Q: The target is V-type ATP synthase subunit F from Bacillota.

Target sequence: MVHKIGVIGDKDSILPFKILGFDVFYAEDAASVRIIIPKLAEDNYGIIYLTEQLGALIPETIKRYDEKITPAIILIPNHLGVLNIGKNRIQENVEKAVGKNIL

Starting minibinder: SPPTPEEEAAGAAFLIAFSAVAAGEPEDPRGTFEKILEELKKMFGFDEKEIDILLKIYDKLKDLSLEEFLKLASKYKGYSPGEILLKILKEVNQ

Co-folded model of the target and the binder:
Amino acid sequence: MVHKIGVIGDKDSILPFKILGFDVFYAEDAASVRIIIPKLAEDNYGIIYLTEQLGALIPETIKRYDEKITPAIILIPNHLGVLNIGKNRIQENVEKAVGKNIL
Amino acid sequence: SPPTPEEEAAGAAFLIAFSAVAAGEPEDPRGTFEKILEELKKMFGFDEKEIDILLKIYDKLKDLSLEEFLKLASKYKGYSPGEILLKILKEVNQ
């Protein structure tokens, strides 16, 4: 069975991943992430990329999956706030780089 | 020594790009990996020298299936992205 890959984060953090073709899941607080992660675990997500600011809010949820092979919950940077000027250009650059047939 | 913030960003970008290529199985995996990595570089702010290094690491890891990659990433999931990448590389380079 092919495992799925998901990205959980705030709206600005997940937009580039959506454009790249990832399954993205918007969350802005601990309550939302606590609901999303178990649903993805039940839906055969092998890897969940989670922005580190959200991860810091739910250490107990992350620890619950430490004993399991899947999902592998991997924290990633909340970087895009620093690059707000480039935000409008991300869509153009992704379309040039990825193309219609890459993913 | 622990990875710098730039190395952590590059590590995260590698894991993301590698898993996407492994799952998507594109016609040109290395070229697709590089294209995704260049876009992630713009988002995460690491430099061109790191792209060259990550491509060399990709060449060492490219034979991993998605399932093998998931098992390795899961083994080290308590670590930061940069550390996860280095640990996976160490295991495969054995």

A: All structures and outcomes here come from computational predictions of the interface, not from measurements.

Q: The first candidate is Leu15Val, in binder helix 1. Leu15 rests against target Tyr49 and Ile74, and its backbone hydrogen-bonds to Tyr49. What is the expected outcome?

A: Binding is likely impaired, so the starting design remains the current lead. The variant cannot be placed reliably on the target. Valine may be too short to fill leucine's space.

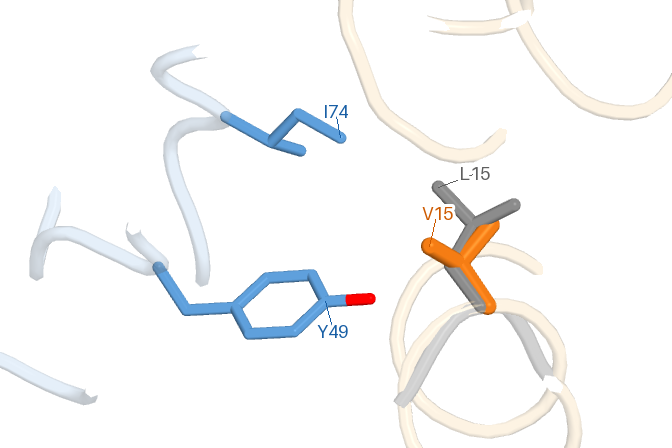
Leu15Val overlaid on the earlier pose, with the old side chain gray, the new one orange, and target Tyr49 and Ile74 blue. In every panel, a dashed line is a polar contact in that particular model; the text goes by what most predictions agree on, which may be fewer bonds.

Q: In binder helix 4, Ser74 hydrogen-bonds to the backbone of target Lys68 and Ile69 and leans on Ile69. Any binding penalty from Ser74Asn?

A: None; a large gain is predicted, and this becomes the current lead. In a shifted pose, Asn74 bonds to the backbone of target Gly46 and Ala72 and touches Thr70 and Ala72. Binder Lys77 adds contacts with target Pro71 and Ala72. The amide probably helps by bridging two stretches of target backbone.

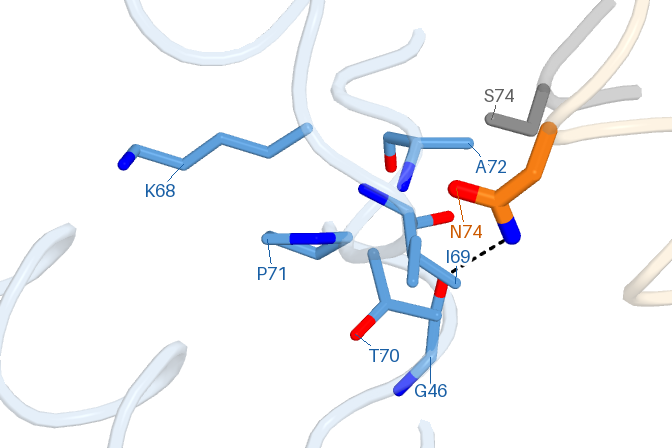
Ser74Asn beside target Gly46 and Lys68 through Ala72.

Q: Binder Lys42, in helix 2, has no steady target contact, while Ile84, in helix 5, meets target Ile74. Does Lys42Met with Ile84Glu retain, exceed or fall short of the current lead's binding?

A: It falls far short in the prediction. Met42 finds no lasting partner, and Glu84 only grazes target Ile74. The pose moves, and binder Asn74 loses its bond to target Gly46. Placing a charge against a hydrophobic residue is a plausible cause, though neither substitution is tested alone.

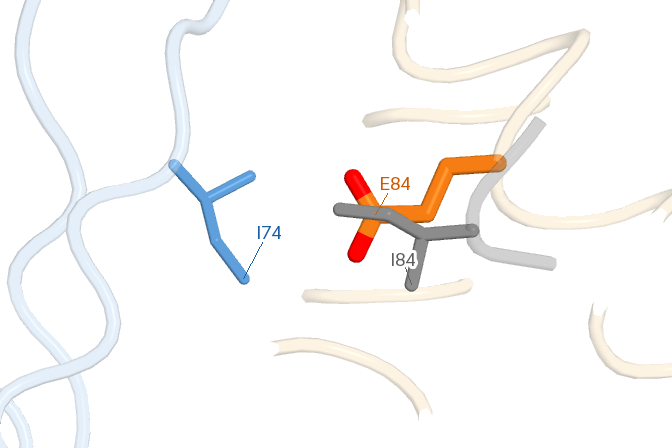
Ile84Glu beside target Ile74.

Q: Binder Met43, in helix 2, touches target Pro16 and Phe17. The binder's loop residue Lys77 bonds to the backbone of target Tyr65, Lys68 and Pro71 and contacts Asp66 and Ala72. Does binding rise after Met43Phe with Lys77Glu?

A: No, predicted binding falls sharply, and no dependable pose emerges. Glutamate cannot donate hydrogen bonds to backbone carbonyls as lysine can, but the rigid phenylalanine may also contribute.

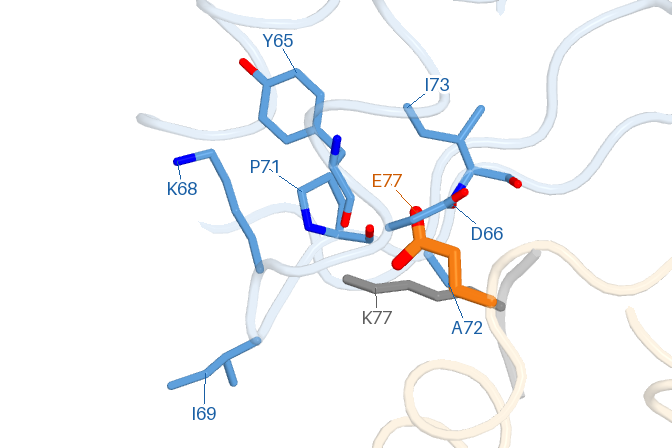
Lys77Glu overlaid on the earlier pose, near target Tyr65, Asp66, Lys68 and Pro71.

Q: Ser19, in binder helix 1, hydrogen-bonds to target Tyr49. Would Ser19Phe be expected to raise or lower binding?

A: Lower it, most likely by a lot. The binder's placement becomes uncertain. Phenylalanine lacks the bonding hydroxyl, and its ring probably crowds a site suited to something small.

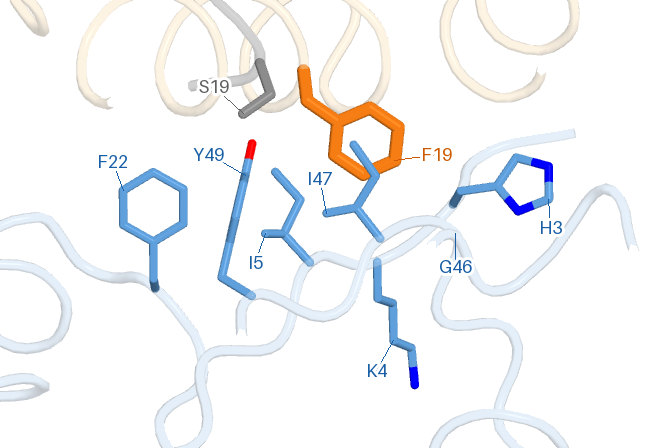
Ser19Phe among target Ile5, Phe22, Ile47 and Tyr49.

Q: In binder helix 4, Glu67 has no consistent partner and Phe69 lies against target Ile47. Which binds more strongly, the current lead or Glu67Asp with Phe69Arg?

A: The current lead, by a wide predicted margin. The candidate has no convincing docked arrangement. Trading an aromatic ring for a charge beside target Ile47 could explain this, although the effect of Asp67 cannot be separated out.

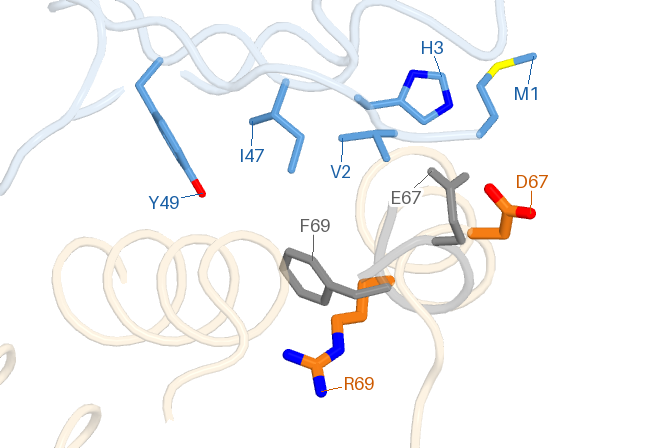
Glu67Asp and Phe69Arg near target His3, Ile47 and Tyr49.

Q: Binder Leu70, in helix 4, contacts target His3, Gly46 and Ile47, while Leu86, in helix 5, makes no stable contact. What is expected from Leu70Ile with Leu86Glu?

A: Binding is likely improved, and both substitutions join the current lead. Ile70 keeps the same neighbors, and Glu86 stays unengaged. Binder Glu67 gains a bond to the backbone of target His3, and binder Ala73 meets target Ile47. Helix 4 may sit more snugly, but neither substitution can take sole credit.

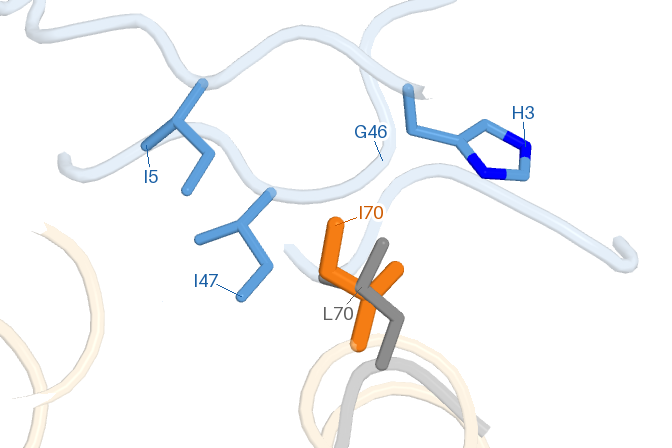
Leu70Ile among target His3, Ile5, Gly46 and Ile47.

Q: Binder Met43 touches target Pro16 and Phe17, and binder Asn74 bridges target Gly46 and Ala72. Any penalty from Met43Gln with Asn74Gln?

A: Yes, a penalty is predicted. The pose shifts, Gln43 keeps only target Pro16, and Gln74 bonds instead to the backbone of target Lys68 and Pro71. Binder Glu67 also loses its bonds to target His3. The longer amide at 74 may misalign the helix, or the polar one at 43 may suit Phe17 poorly.

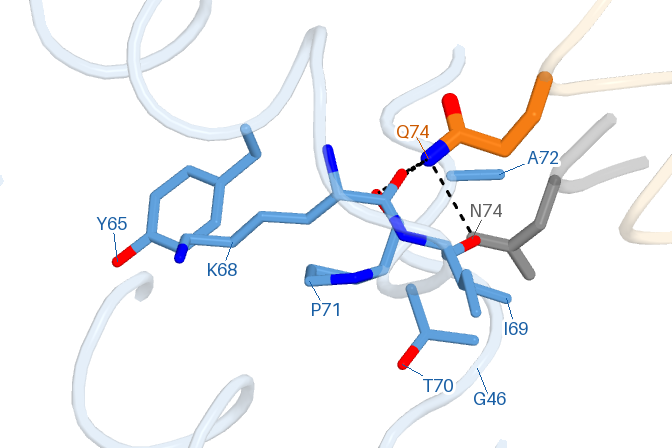
Asn74Gln near target Gly46, Lys68, Pro71 and Ala72.

Q: Ala23, in binder helix 1, has no persistent target contact. Does Ala23Leu retain, exceed or fall short of the current lead's binding?

A: It is predicted to exceed it, and becomes the current lead. Leu23 reaches target Ile5 and Phe22, and binder Ile70 now meets Ile5 too. The larger side chain seems to cover a hydrophobic patch beyond alanine's reach.

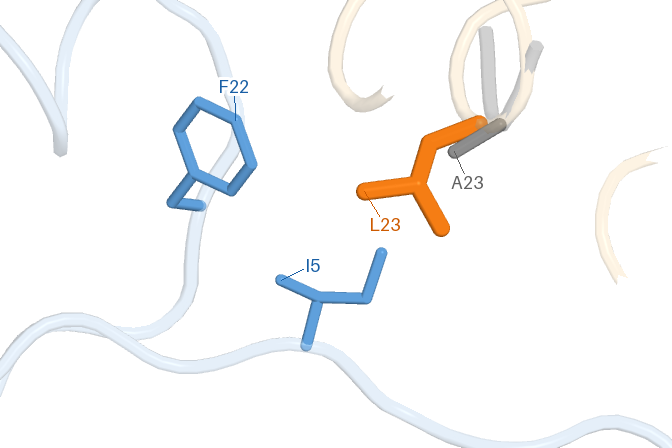
Ala23Leu by target Ile5 and Phe22, with the old binder overlaid on the new pose.

Q: Binder Asn74 still bonds to target Gly46 and Ala72. Does binding rise after Asn74Thr?

A: No, modelled binding falls. Thr74 rests against target Ala72 but makes neither hydrogen bond. Its short, branched side chain apparently cannot span the two sites.

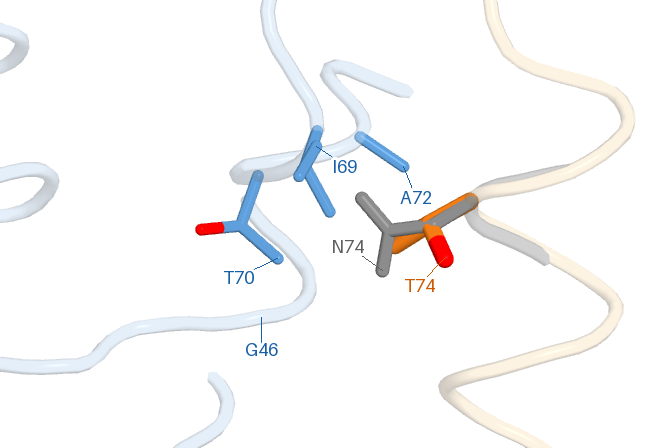
Asn74Thr near target Gly46, Thr70 and Ala72, with the old binder overlaid on the new pose.

Q: Binder Ser19 now touches target Phe22 and Tyr49, bonding to the latter. Would Ser19Thr raise or lower binding?

A: Neither; predicted binding is about the same, so the current lead keeps serine. Thr19 preserves the hydrogen bond and the Phe22 contact. Elsewhere, contacts with target Leu20 and Phe17 are gained and one with Ile5 is lost. A small side chain with a hydroxyl appears sufficient here.

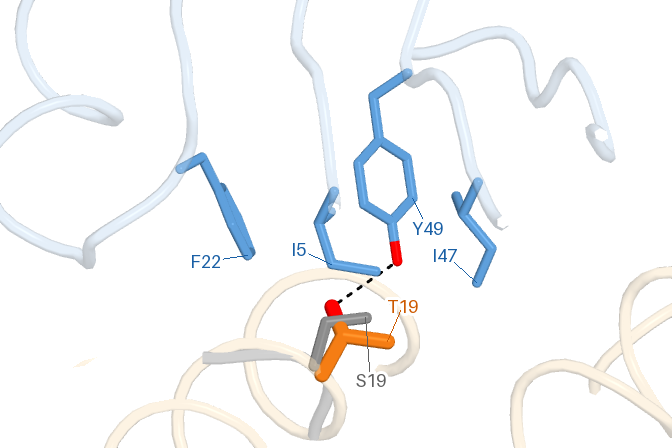
Ser19Thr among target Ile5, Phe22, Ile47 and Tyr49.

Q: Ile16, in binder helix 1, nestles among target Phe17, Phe22, Tyr49 and Ile76. How does Ile16Arg rank against the current lead?

A: The current lead is predicted to bind far more strongly. The candidate yields no trustworthy pose, probably because burying a long, charged side chain in this hydrophobic cluster is costly.

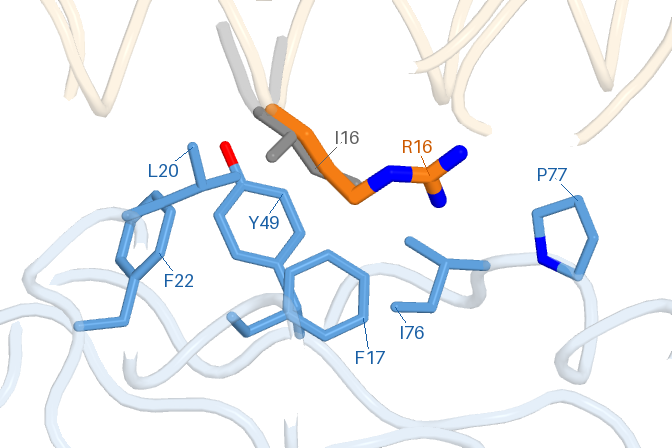
Ile16Arg overlaid on the earlier pose, among target Phe17, Phe22, Tyr49 and Ile76.

Q: One turn along, binder Ala20 touches target Phe22. What is the expected outcome of Ala20Val?

A: Binding is likely impaired. Val20 still touches Phe22, while binder Glu67 loses its packing against target His3. Valine's weaker preference for helices might matter, but the contacts offer no clear explanation.

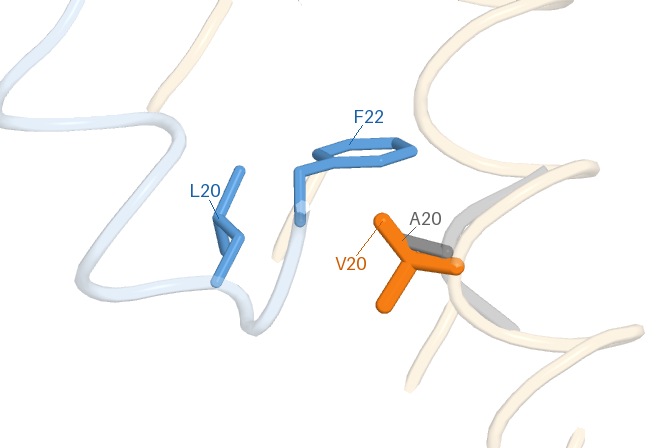
Ala20Val beside target Leu20 and Phe22.

Q: Binder Lys77 holds the backbone of target Tyr65, Lys68 and Pro71. Any penalty from Lys77Tyr?

A: Yes, a large computed penalty. Tyr77 bonds to the backbone of target Ile62 and touches Ile62, Tyr65, Asp66 and Ile73. The pose changes, and binder Leu15 and Ser19 lose packing against target Tyr49. Lysine's ammonium group probably anchors this target loop in a way a single hydroxyl cannot.

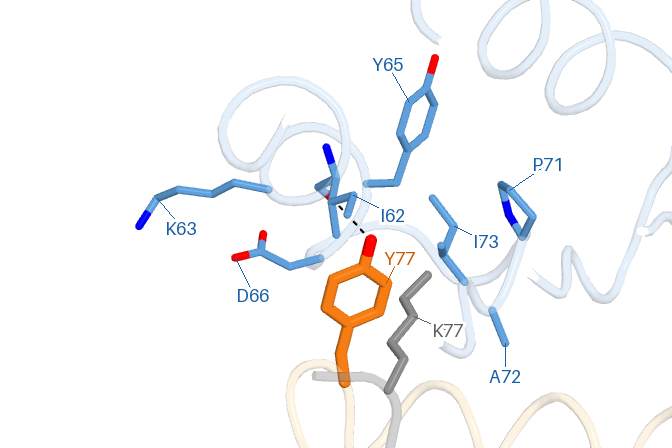
Lys77Tyr near target Ile62, Tyr65, Asp66 and Ile73.

Q: Lys35, in binder helix 2, has no regular target partner. Does Lys35Glu retain, exceed or fall short of the current lead's binding?

A: It is expected to retain it, and the current lead stays unchanged. Glu35 merely brushes target Ala97, so the position is probably too peripheral for its charge to matter.

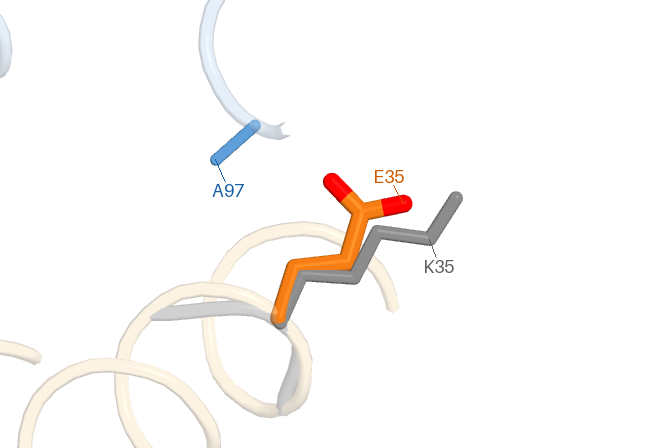
Lys35Glu near target Ala97, with the old binder overlaid on the new pose.

Q: Returning to binder Asn74 and its bonds to target Gly46 and Ala72, does binding rise after Asn74Ala?

A: No, it is predicted to fall. Ala74 only skims target Ile69, Thr70 and Ala72, and binder Pro81 loses contact with target Ile74. A methyl group cannot form the amide's hydrogen bonds, which likely explains the drop.

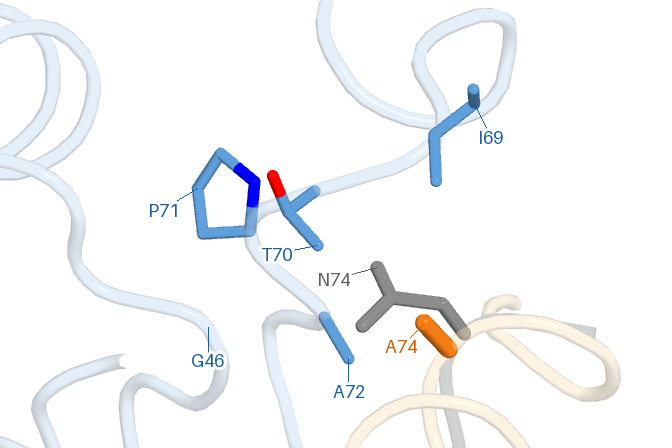
Asn74Ala near target Gly46, Ile69, Thr70 and Ala72.

Q: Pro81, in binder helix 5, sits against target Ile74. Would Pro81Val be expected to raise or lower binding?

A: Lower it, most likely. Val81 makes only glancing contact with target Ile74 and Leu75. Proline's compact ring may fit this surface better, and its rigidity may help position the helix.

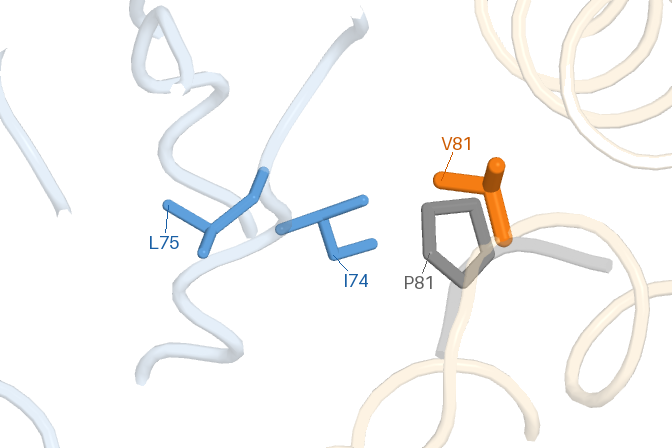
Pro81Val beside target Ile74 and Leu75.

Q: Phe44, in binder helix 2, contacts target Phe17 and Pro77. Which binds more strongly, Phe44Ile or the current lead?

A: The current lead, according to the prediction. Ile44 touches target Leu80 instead, and binder Ala12 loses target Ile76. The aromatic ring probably offers reach and a flat face that isoleucine lacks.

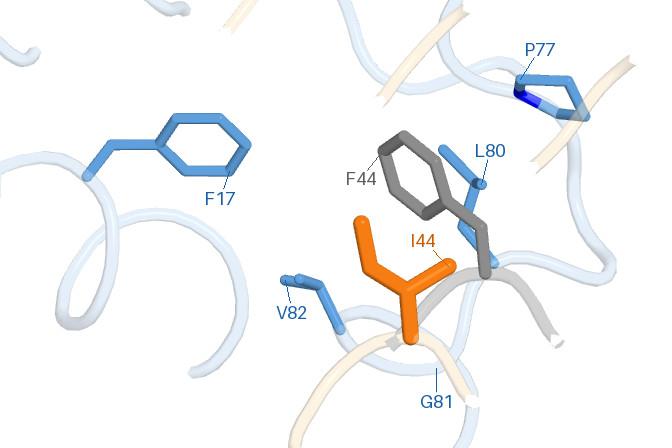
Phe44Ile near target Phe17, Pro77 and Leu80.

Q: Which design ranks best overall?

A: The one carrying Ala23Leu, Leu70Ile, Ser74Asn and Leu86Glu. It is predicted to bind far better than the start, with a confidently modelled interface.

Final sequence: SPPTPEEEAAGAAFLIAFSAVALGEPEDPRGTFEKILEELKKMFGFDEKEIDILLKIYDKLKDLSLEEFIKLANKYKGYSPGEILEKILKEVNQ

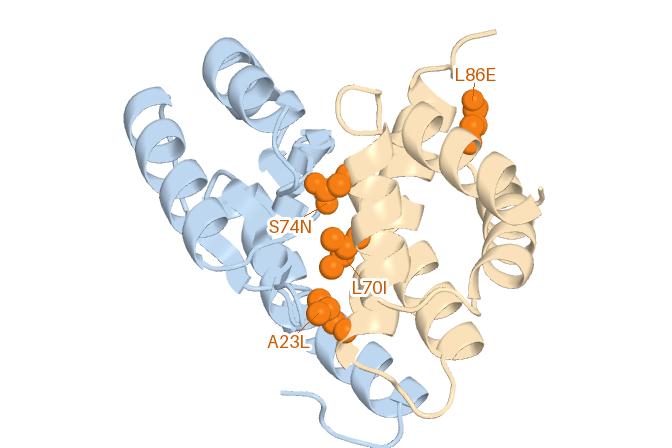
The final complex, with the target pale blue, the binder pale orange, and side chains that differ from the start as orange spheres.

Q: What does this target want from a binder?

A: The predictions favor a fitted hydrophobic face. On the binder, that means Leu15 against target Tyr49 and Ile74, Ile16 in the aromatic cluster, Leu23 reaching target Ile5 and Phe22, Phe44 by target Phe17 and Pro77, and Pro81 on target Ile74. Binder Met43, Phe69, Ile70 and Ile84 extend this face, though their evidence comes only from paired substitutions.

They also favor precise polar anchors on the binder: Asn74 and Lys77 bonding to target backbone, and serine or threonine at 19 bonding to target Tyr49. They disfavor charges in the hydrophobic face, a bulky ring at 19, valine in place of Ala20, shorter side chains at 15 or 44, and replacements at 74 or 77 that remove or redirect the backbone hydrogen bonds.